# Designing a minibinder against 5-carboxymethyl-2-hydroxymuconate Delta-isomerase

The target is 5-carboxymethyl-2-hydroxymuconate Delta-isomerase from Saezia sanguinis.

Target sequence: MPQVIVEYSNNLVSHKAFEPAKLVKAINQVLLESKVFQENDIKTLAHGNDVFAVGGPHANDKAEQAFIFCKVYILAGRSAEIKQQLKQATMQVLREQVKPVAGLEIQASADINDMERNLFMKETF

Starting binder: HEEEEDDDDLGDEEEEEEEELLFFLASQLRSLQSEIAWIMRWIEALREALPEAAGKDPERVRRLAQALARAYERLEEAYREYPEVMAEYRALAQ

Structure prediction before any mutation:
Amino acid sequence: MPQVIVEYSNNLVSHKAFEPAKLVKAINQVLLESKVFQENDIKTLAHGNDVFAVGGPHANDKAEQAFIFCKVYILAGRSAEIKQQLKQATMQVLREQVKPVAGLEIQASADINDMERNLFMKETF
Amino acid sequence: HEEEEDDDDLGDEEEEEEEELLFFLASQLRSLQSEIAWIMRWIEALREALPEAAGKDPERVRRLAQALARAYERLEEAYREYPEVMAEYRALAQ
Repeated sequence: MPQVIVEYSNNLVSHKAFEPAKLVKAINQVLLESKVFQENDIKTLAHGNDVFAVGGPHANDKAEQAFIFCKVYILAGRSAEIKQQLKQATMQVLREQVKPVAGLEIQASADINDMERNLFMKETF
Repeated sequence: HEEEEDDDDLGDEEEEEEEELLFFLASQLRSLQSEIAWIMRWIEALREALPEAAGKDPERVRRLAQALARAYERLEEAYREYPEVMAEYRALAQ
């Protein structure tokens, strides 16, 4: 633990706004640097989405819409300070990795999700 | 002259709460600064794209101008928020 899921709209890659392989490595690196987790426990995946909608039916009238959101799942019990640090570090990775694109409005978000310790199970096969 | 230590758990909890709030406010300030920097890069990209579209693609010019207006609106919101957070930080840190 942690387990990280990144969801993004594929137009970010089409516009060359970021590189998914580079992003997942950067997320693992900042989580390792937090010194809260064991290196081998950190897993990040990213999903590109071809079918998506941002906002209402007129959102694209002003600009092409894009999103990237990062959900970080950790075992419950970390302090509010640690969770705030993880949230800010994750968002900072998004700001560093995702380039602005003139014709694209990009919404980025990161959140930290506690998992119940007695409902989580991990095994190496 | 030795000062008596605070032996009240309530006093320790209040000091920890203030330190946590100071930390959160400082984090918020750094986040706003980083957001402002990103928006400024977005504005730069928009300004570079406008001349390329000019005279060739009127719909793209319109969309870029609207995006630029939204980018400036976002920048103004961040600039309005930053001094408010800074004031809270300074008041607590005194």

All structures and binding outcomes here come from computation, and none has been measured.

## The binder's two helices and the target's P100 loop

Q: What happens when the starting binder receives W38H, A67E and R70Y?

A: The design ranks far worse and has no reliable pose, so the start remains the incumbent. W38, on helix 1, lies against target R95 and P100 and hydrogen-bonds to the V98 backbone. Histidine offers less surface. On helix 2, tyrosine cannot keep R70's salt bridge to target E105, and E67 adds negative charge nearby. Any of these could contribute.

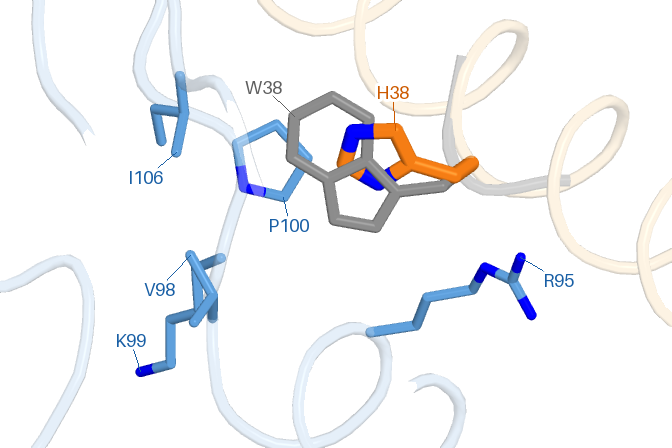
W38H, overlaid on the earlier pose, with the old side chain gray, the new one orange, and target residues including R95, V98 and P100 blue. Each close-up shows one of several predicted models, with close polar atoms joined by dashes; only those that persist from model to model count as bonds in the text.

Q: What about A45V with A67S?

A: The pair is a predicted gain and becomes the incumbent. Binder A45 only grazes target A102, whereas the larger valine rests against P100, V101 and A102, a nonpolar stretch of loop. Position 67, previously without a steady contact, now hydrogen-bonds to target E105. Either or both may help.

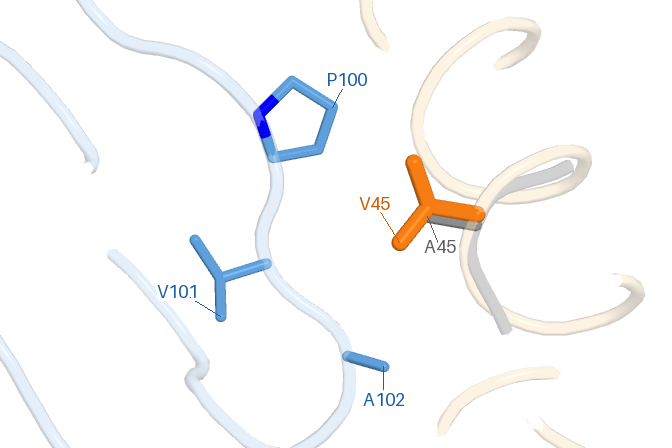
A45V beside target P100, V101 and A102.

Q: How do S27V and W42M fare on helix 1?

A: They are predicted to be severely damaging, and no dependable pose emerges. S27 hardly reaches target Q88, but W42 lies against P100 and E105. Trading its broad ring for a flexible chain may remove support, although this design cannot separate the replacements.

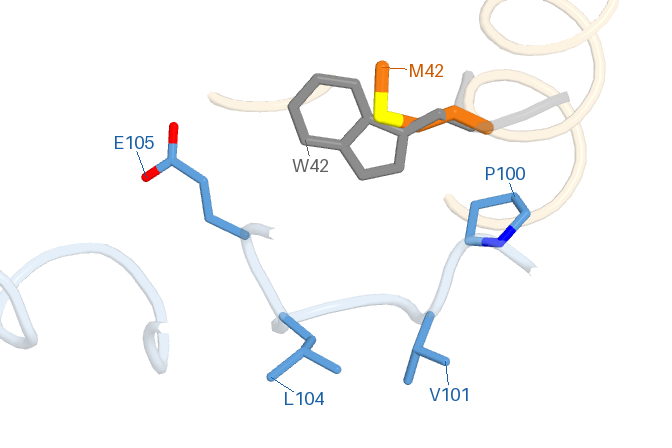
W42M with target P100, V101, L104 and E105.

Q: What follows from S31D on helix 1, with R63I and Q66G on helix 2?

A: These are predicted to stabilize the complex and are carried forward. D31 turns a hydrogen bond with target R95 into a salt bridge. Binder R63 lay against target K62 and bonded to the D61 backbone; I63 instead packs against target A63, while binder R62 takes over the backbone bond. G66 gives up a faint touch on target K62, and binder R70 stops packing against E105. Better charge pairing and nonpolar fit are both plausible reasons.

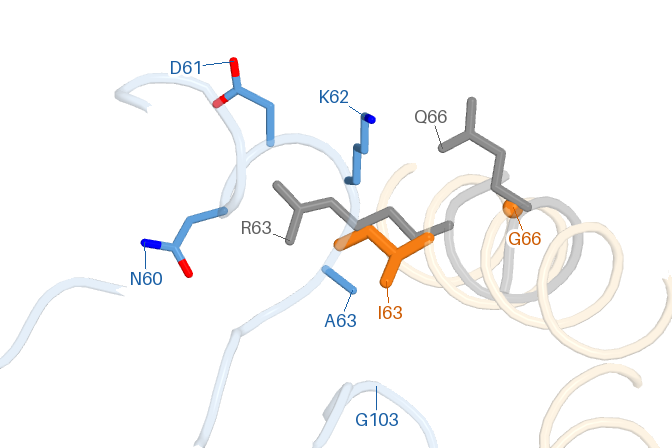
R63I and Q66G near target D61, K62 and A63.

Q: And S27Y, W38V and S67R?

A: A large predicted loss follows, with no trustworthy pose. Tyrosine may crowd the spot where S27 meets target Q84 and Q88. Valine cannot make W38's ring hydrogen bond to the target V98 backbone, and arginine is much longer than the serine that reaches target E105. The blame cannot be assigned.

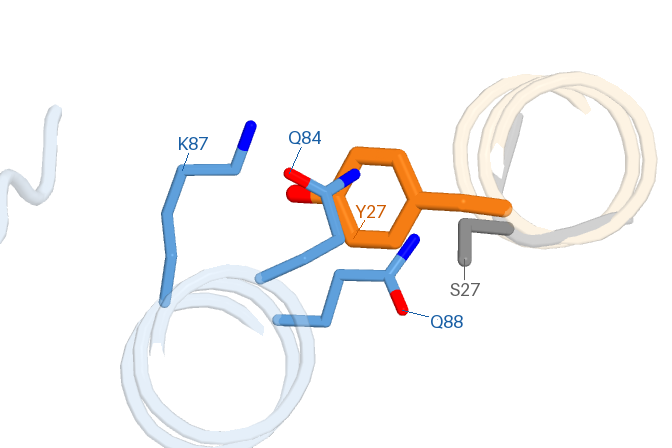
S27Y, overlaid on the earlier pose, near target Q84, K87 and Q88.

## Along helix 1 and outside the interface

Q: What if W42M is paired with E20I?

A: The design ranks worse. I20 removes a negative charge near target E81, which ought to be harmless, and binder F24 gains contact with target A80. M42 keeps target P100 and picks up V101 but loses E105, making it the likelier cause.

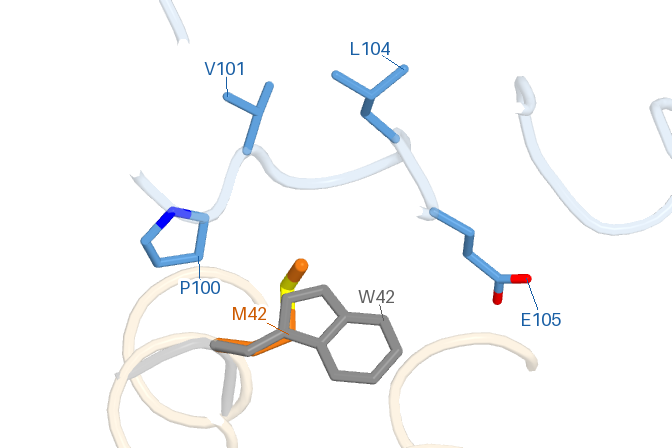
W42M next to target P100, V101 and E105.

Q: And if its partner is Q33A?

A: This is predicted to destabilize the complex greatly, leaving the pose uncertain. Binder Q33 has no steady target contact to lose. Every design with M42 has now fallen behind, which suggests that the tryptophan's packing against target P100 and E105 matters.

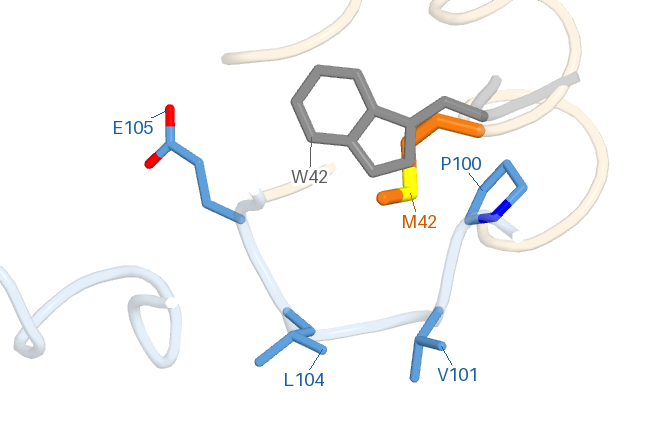
W42M facing target P100, L104 and E105.

Q: What do E4D, in the opening loop, and R47E, on helix 1, do?

A: They are predicted to be tolerated, with no real change, so the incumbent stays. Neither position steadily touches the target before or after, which probably explains why even a charge reversal passes unnoticed.

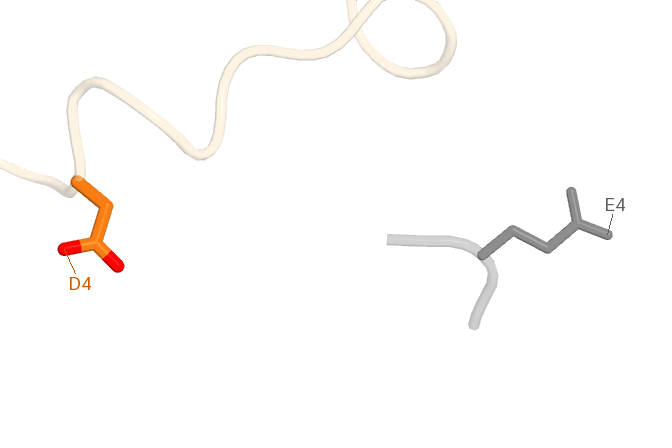
E4D, with the old binder overlaid on the new pose and no target residue near enough to draw.

## Around target R95 and the D61–A63 stretch

Q: How does the binder respond to F24V, R41K and R62K?

A: It ranks far worse. V24 loses the phenylalanine's contact with target Q84, and binder K62 loses the arginine's bond to the target D61 backbone. K41 still meets target P100 and adds a bond to the R95 backbone. Meanwhile, binder D31 switches its salt bridge from target R95 to K87, and S27 trades its bond with Q88 for one with Q84. Helix 1 appears to shift.

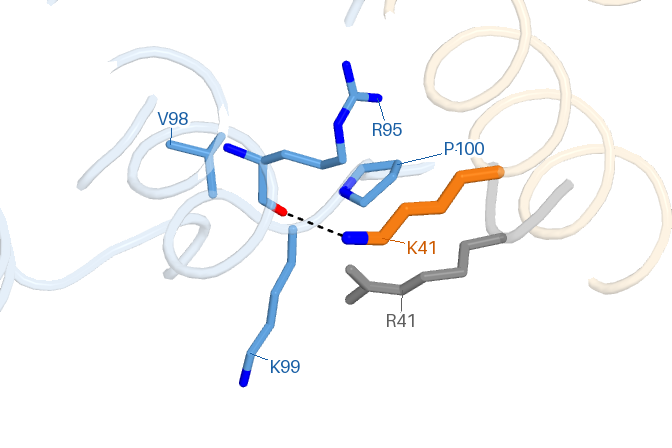
R41K among target R95, V98, K99 and P100.

Q: What comes of L46V and I63V?

A: They are predicted to be strongly damaging. V46 still meets target A102, but V63 loses target A63 and only brushes K62 and G103. Binder W38 leaves target R95 for I106, and S34 loses its bond to Q92. New contacts from binder W42 and S67 do not compensate. The shorter side chains may let the binder settle differently.

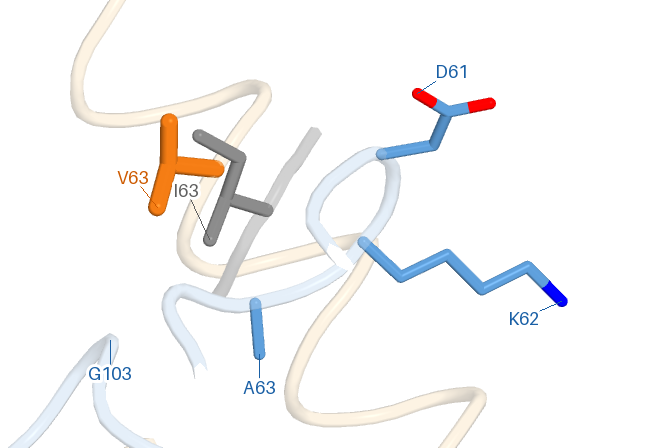
I63V near target K62, A63 and G103.

Q: What about E20Y, E35Y and R41L?

A: The predicted loss is large, and the binder cannot be placed reliably. E20 sits near target E81, E35 grazes R95, and R41 rests on P100. Bulky tyrosines or the loss of arginine's long polar side chain could be responsible, but the contacts do not settle it.

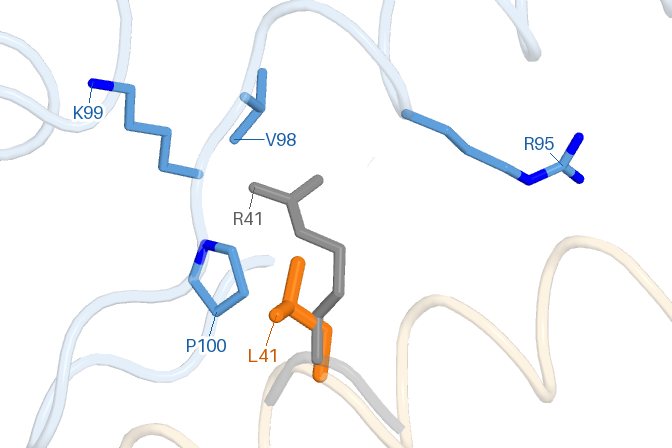
R41L beside target R95, V98 and P100.

Q: How do D31L, S34V and W38I perform?

A: They rank far worse, again without a credible pose. The original residues all meet target R95: D31 through a salt bridge, S34 and W38 through packing. S34 also bonds to target Q92, and W38 to the V98 backbone. The new hydrocarbon side chains can supply none of these polar interactions, a likely reason.

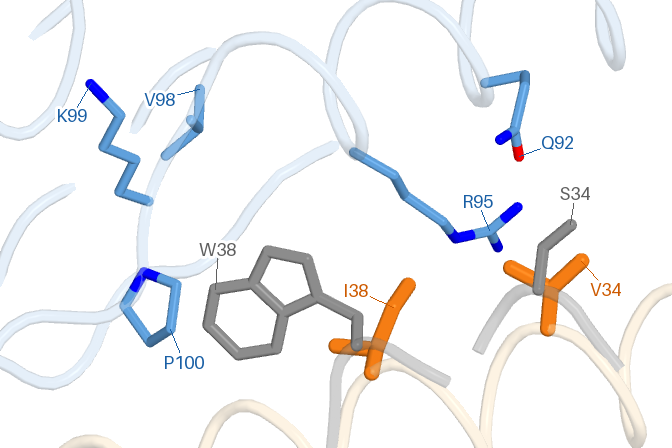
W38I and S34V, overlaid on the earlier pose, near target Q92, R95, V98 and P100.

Q: What is the effect of E35P, A49V and I63M?

A: They are predicted to destabilize the complex severely, and no firm pose is found. E35 and A49 only skim target R95 and A102, respectively, while I63 packs against target A63. Proline lacks the backbone hydrogen that a helix needs, so it may distort helix 1, though the other replacements could also matter.

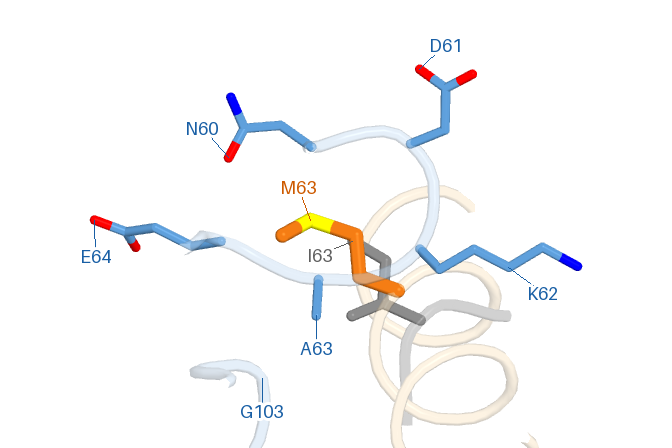
I63M with target D61, K62, A63 and G103.

## Helix 1 against the target's E81–R95 helix

Q: What happens with F23S, S27T and R30A?

A: The ranking is about the same, and the incumbent stays. S23 keeps target E81 but loses Q84 and Q85. T27 packs against target Q88 in place of the serine's backbone bond and Q84 contact, and A30 gives up a hydrogen bond to Q88. Either these contacts matter little or the changes offset one another.

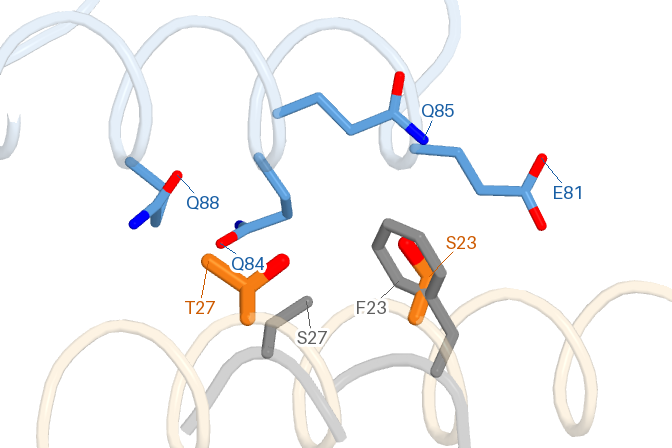
S27T and F23S along target E81, Q84, Q85 and Q88.

Q: And S27V, S34G and E35S?

A: This combination is predicted to be advantageous and becomes the incumbent. V27 packs against target Q88, replacing the serine's contacts there and at Q84. G34 gives up the bond to target Q92 and the packing on R95, while S35, like the glutamate, hardly touches R95. Binder D31 gains a backbone hydrogen bond to R95, so smaller neighbours may allow a closer approach. The credit is shared, but V27's presence here further implicates W42M in their earlier joint loss.

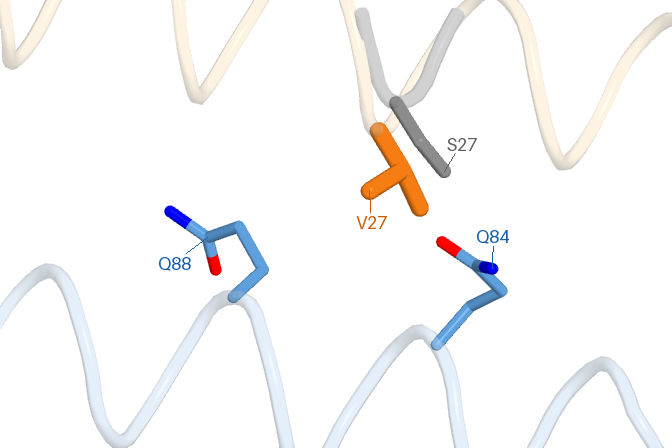
S27V beside target Q84 and Q88.

Q: What do E18R, E20I and I36R change?

A: Little: they are predicted to be tolerated and are not kept. Binder positions 18 and 36 have no steady contact with either side chain. I20 removes the like charge near target E81 but scarcely touches that residue.

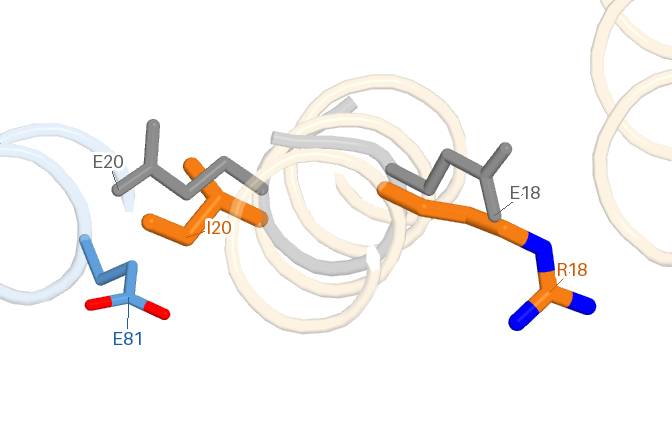
E20I and E18R with target E81.

Q: How does E20I do alongside F24L?

A: There is no clear predicted gain or loss, so the incumbent holds. I20 now packs against target E81, and L24 preserves the phenylalanine's contact with Q84. An aromatic ring seems unnecessary if the side chain still reaches.

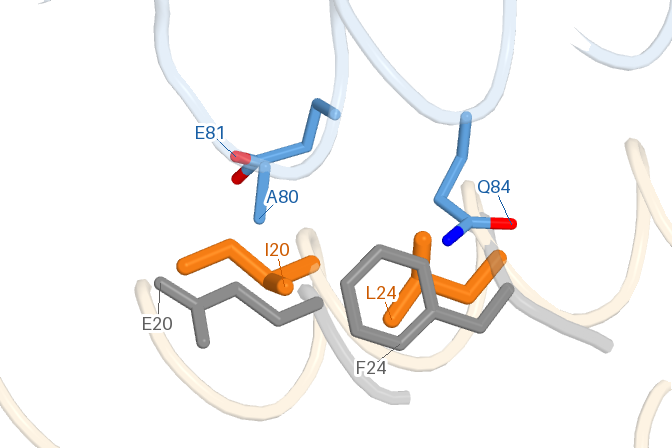
F24L and E20I near target A80, E81 and Q84.

Q: What about F24Y, S35I and R41N?

A: These rank far worse. Y24 barely reaches target Q84, although binder F23 picks up that contact, and I35 remains marginal at target R95. The shorter N41 loses the bond that R41 makes to the R95 backbone in the incumbent, and D31's backbone bond to R95 also disappears. A looser hold on R95 is a plausible cause.

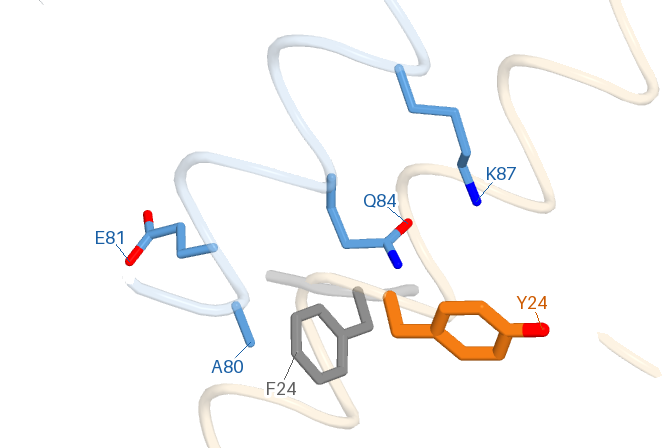
F24Y beside target A80, E81, Q84 and K87.

Q: What does E20I do with R80Q, on helix 2?

A: The predicted effect is neutral, and the incumbent is unchanged. Binder position 80 has no steady contact either way, and I20 only brushes target E81. Removing this like charge has brought no clear benefit with any partner, and its neutral results point to W42M as the cause of their earlier loss together.

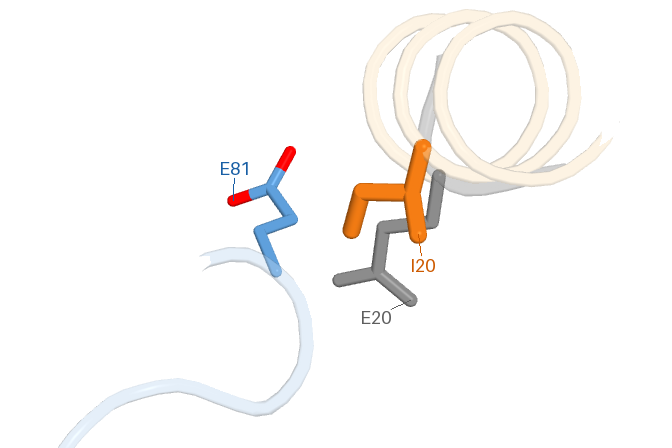
E20I next to target E81.

## What this target wants from a binder

The best design carries S27V, S31D, S34G, E35S, A45V, R63I, Q66G and A67S. It ranks far better than the start, and its interface is predicted with confidence.

Final binder: HEEEEDDDDLGDEEEEEEEELLFFLAVQLRDLQGSIAWIMRWIEVLREALPEAAGKDPERVRILAGSLARAYERLEEAYREYPEVMAEYRALAQ

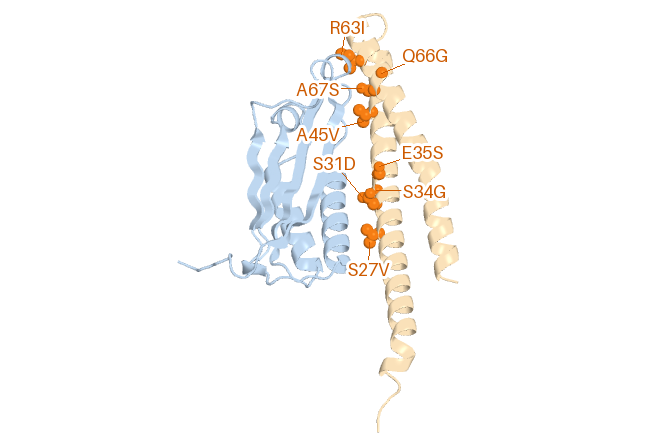
The final complex, with the target pale blue, the binder pale orange, and side chains that differ from the start as orange spheres.

The predictions favor broad, nonpolar coverage of the target's P100–A102 loop by binder W38, W42, V45, L46 and L64. The evidence is clearest for tryptophan at 42. W38 also bonds to the target V98 backbone, and every design replacing it ranks far worse, though always with other replacements present.

Around target R95, the predictions favor aspartate at binder position 31, arginine at 41, and small residues at 34 and 35. Further along, valine at 27 suits target Q88, and phenylalanine or leucine at 24 reaches Q84. On helix 2, the favored arrangement has isoleucine at 63 against target A63, arginine at 62 bonded to the D61 backbone, and S67 and R70 as polar partners for E105.

The predictions argue against shrinking the tryptophans and, less directly, against shortening residues 46 and 63, stripping the polar groups around target R95, or putting proline in helix 1. Replacements away from the interface, or at the like charge near target E81, offer little predicted gain.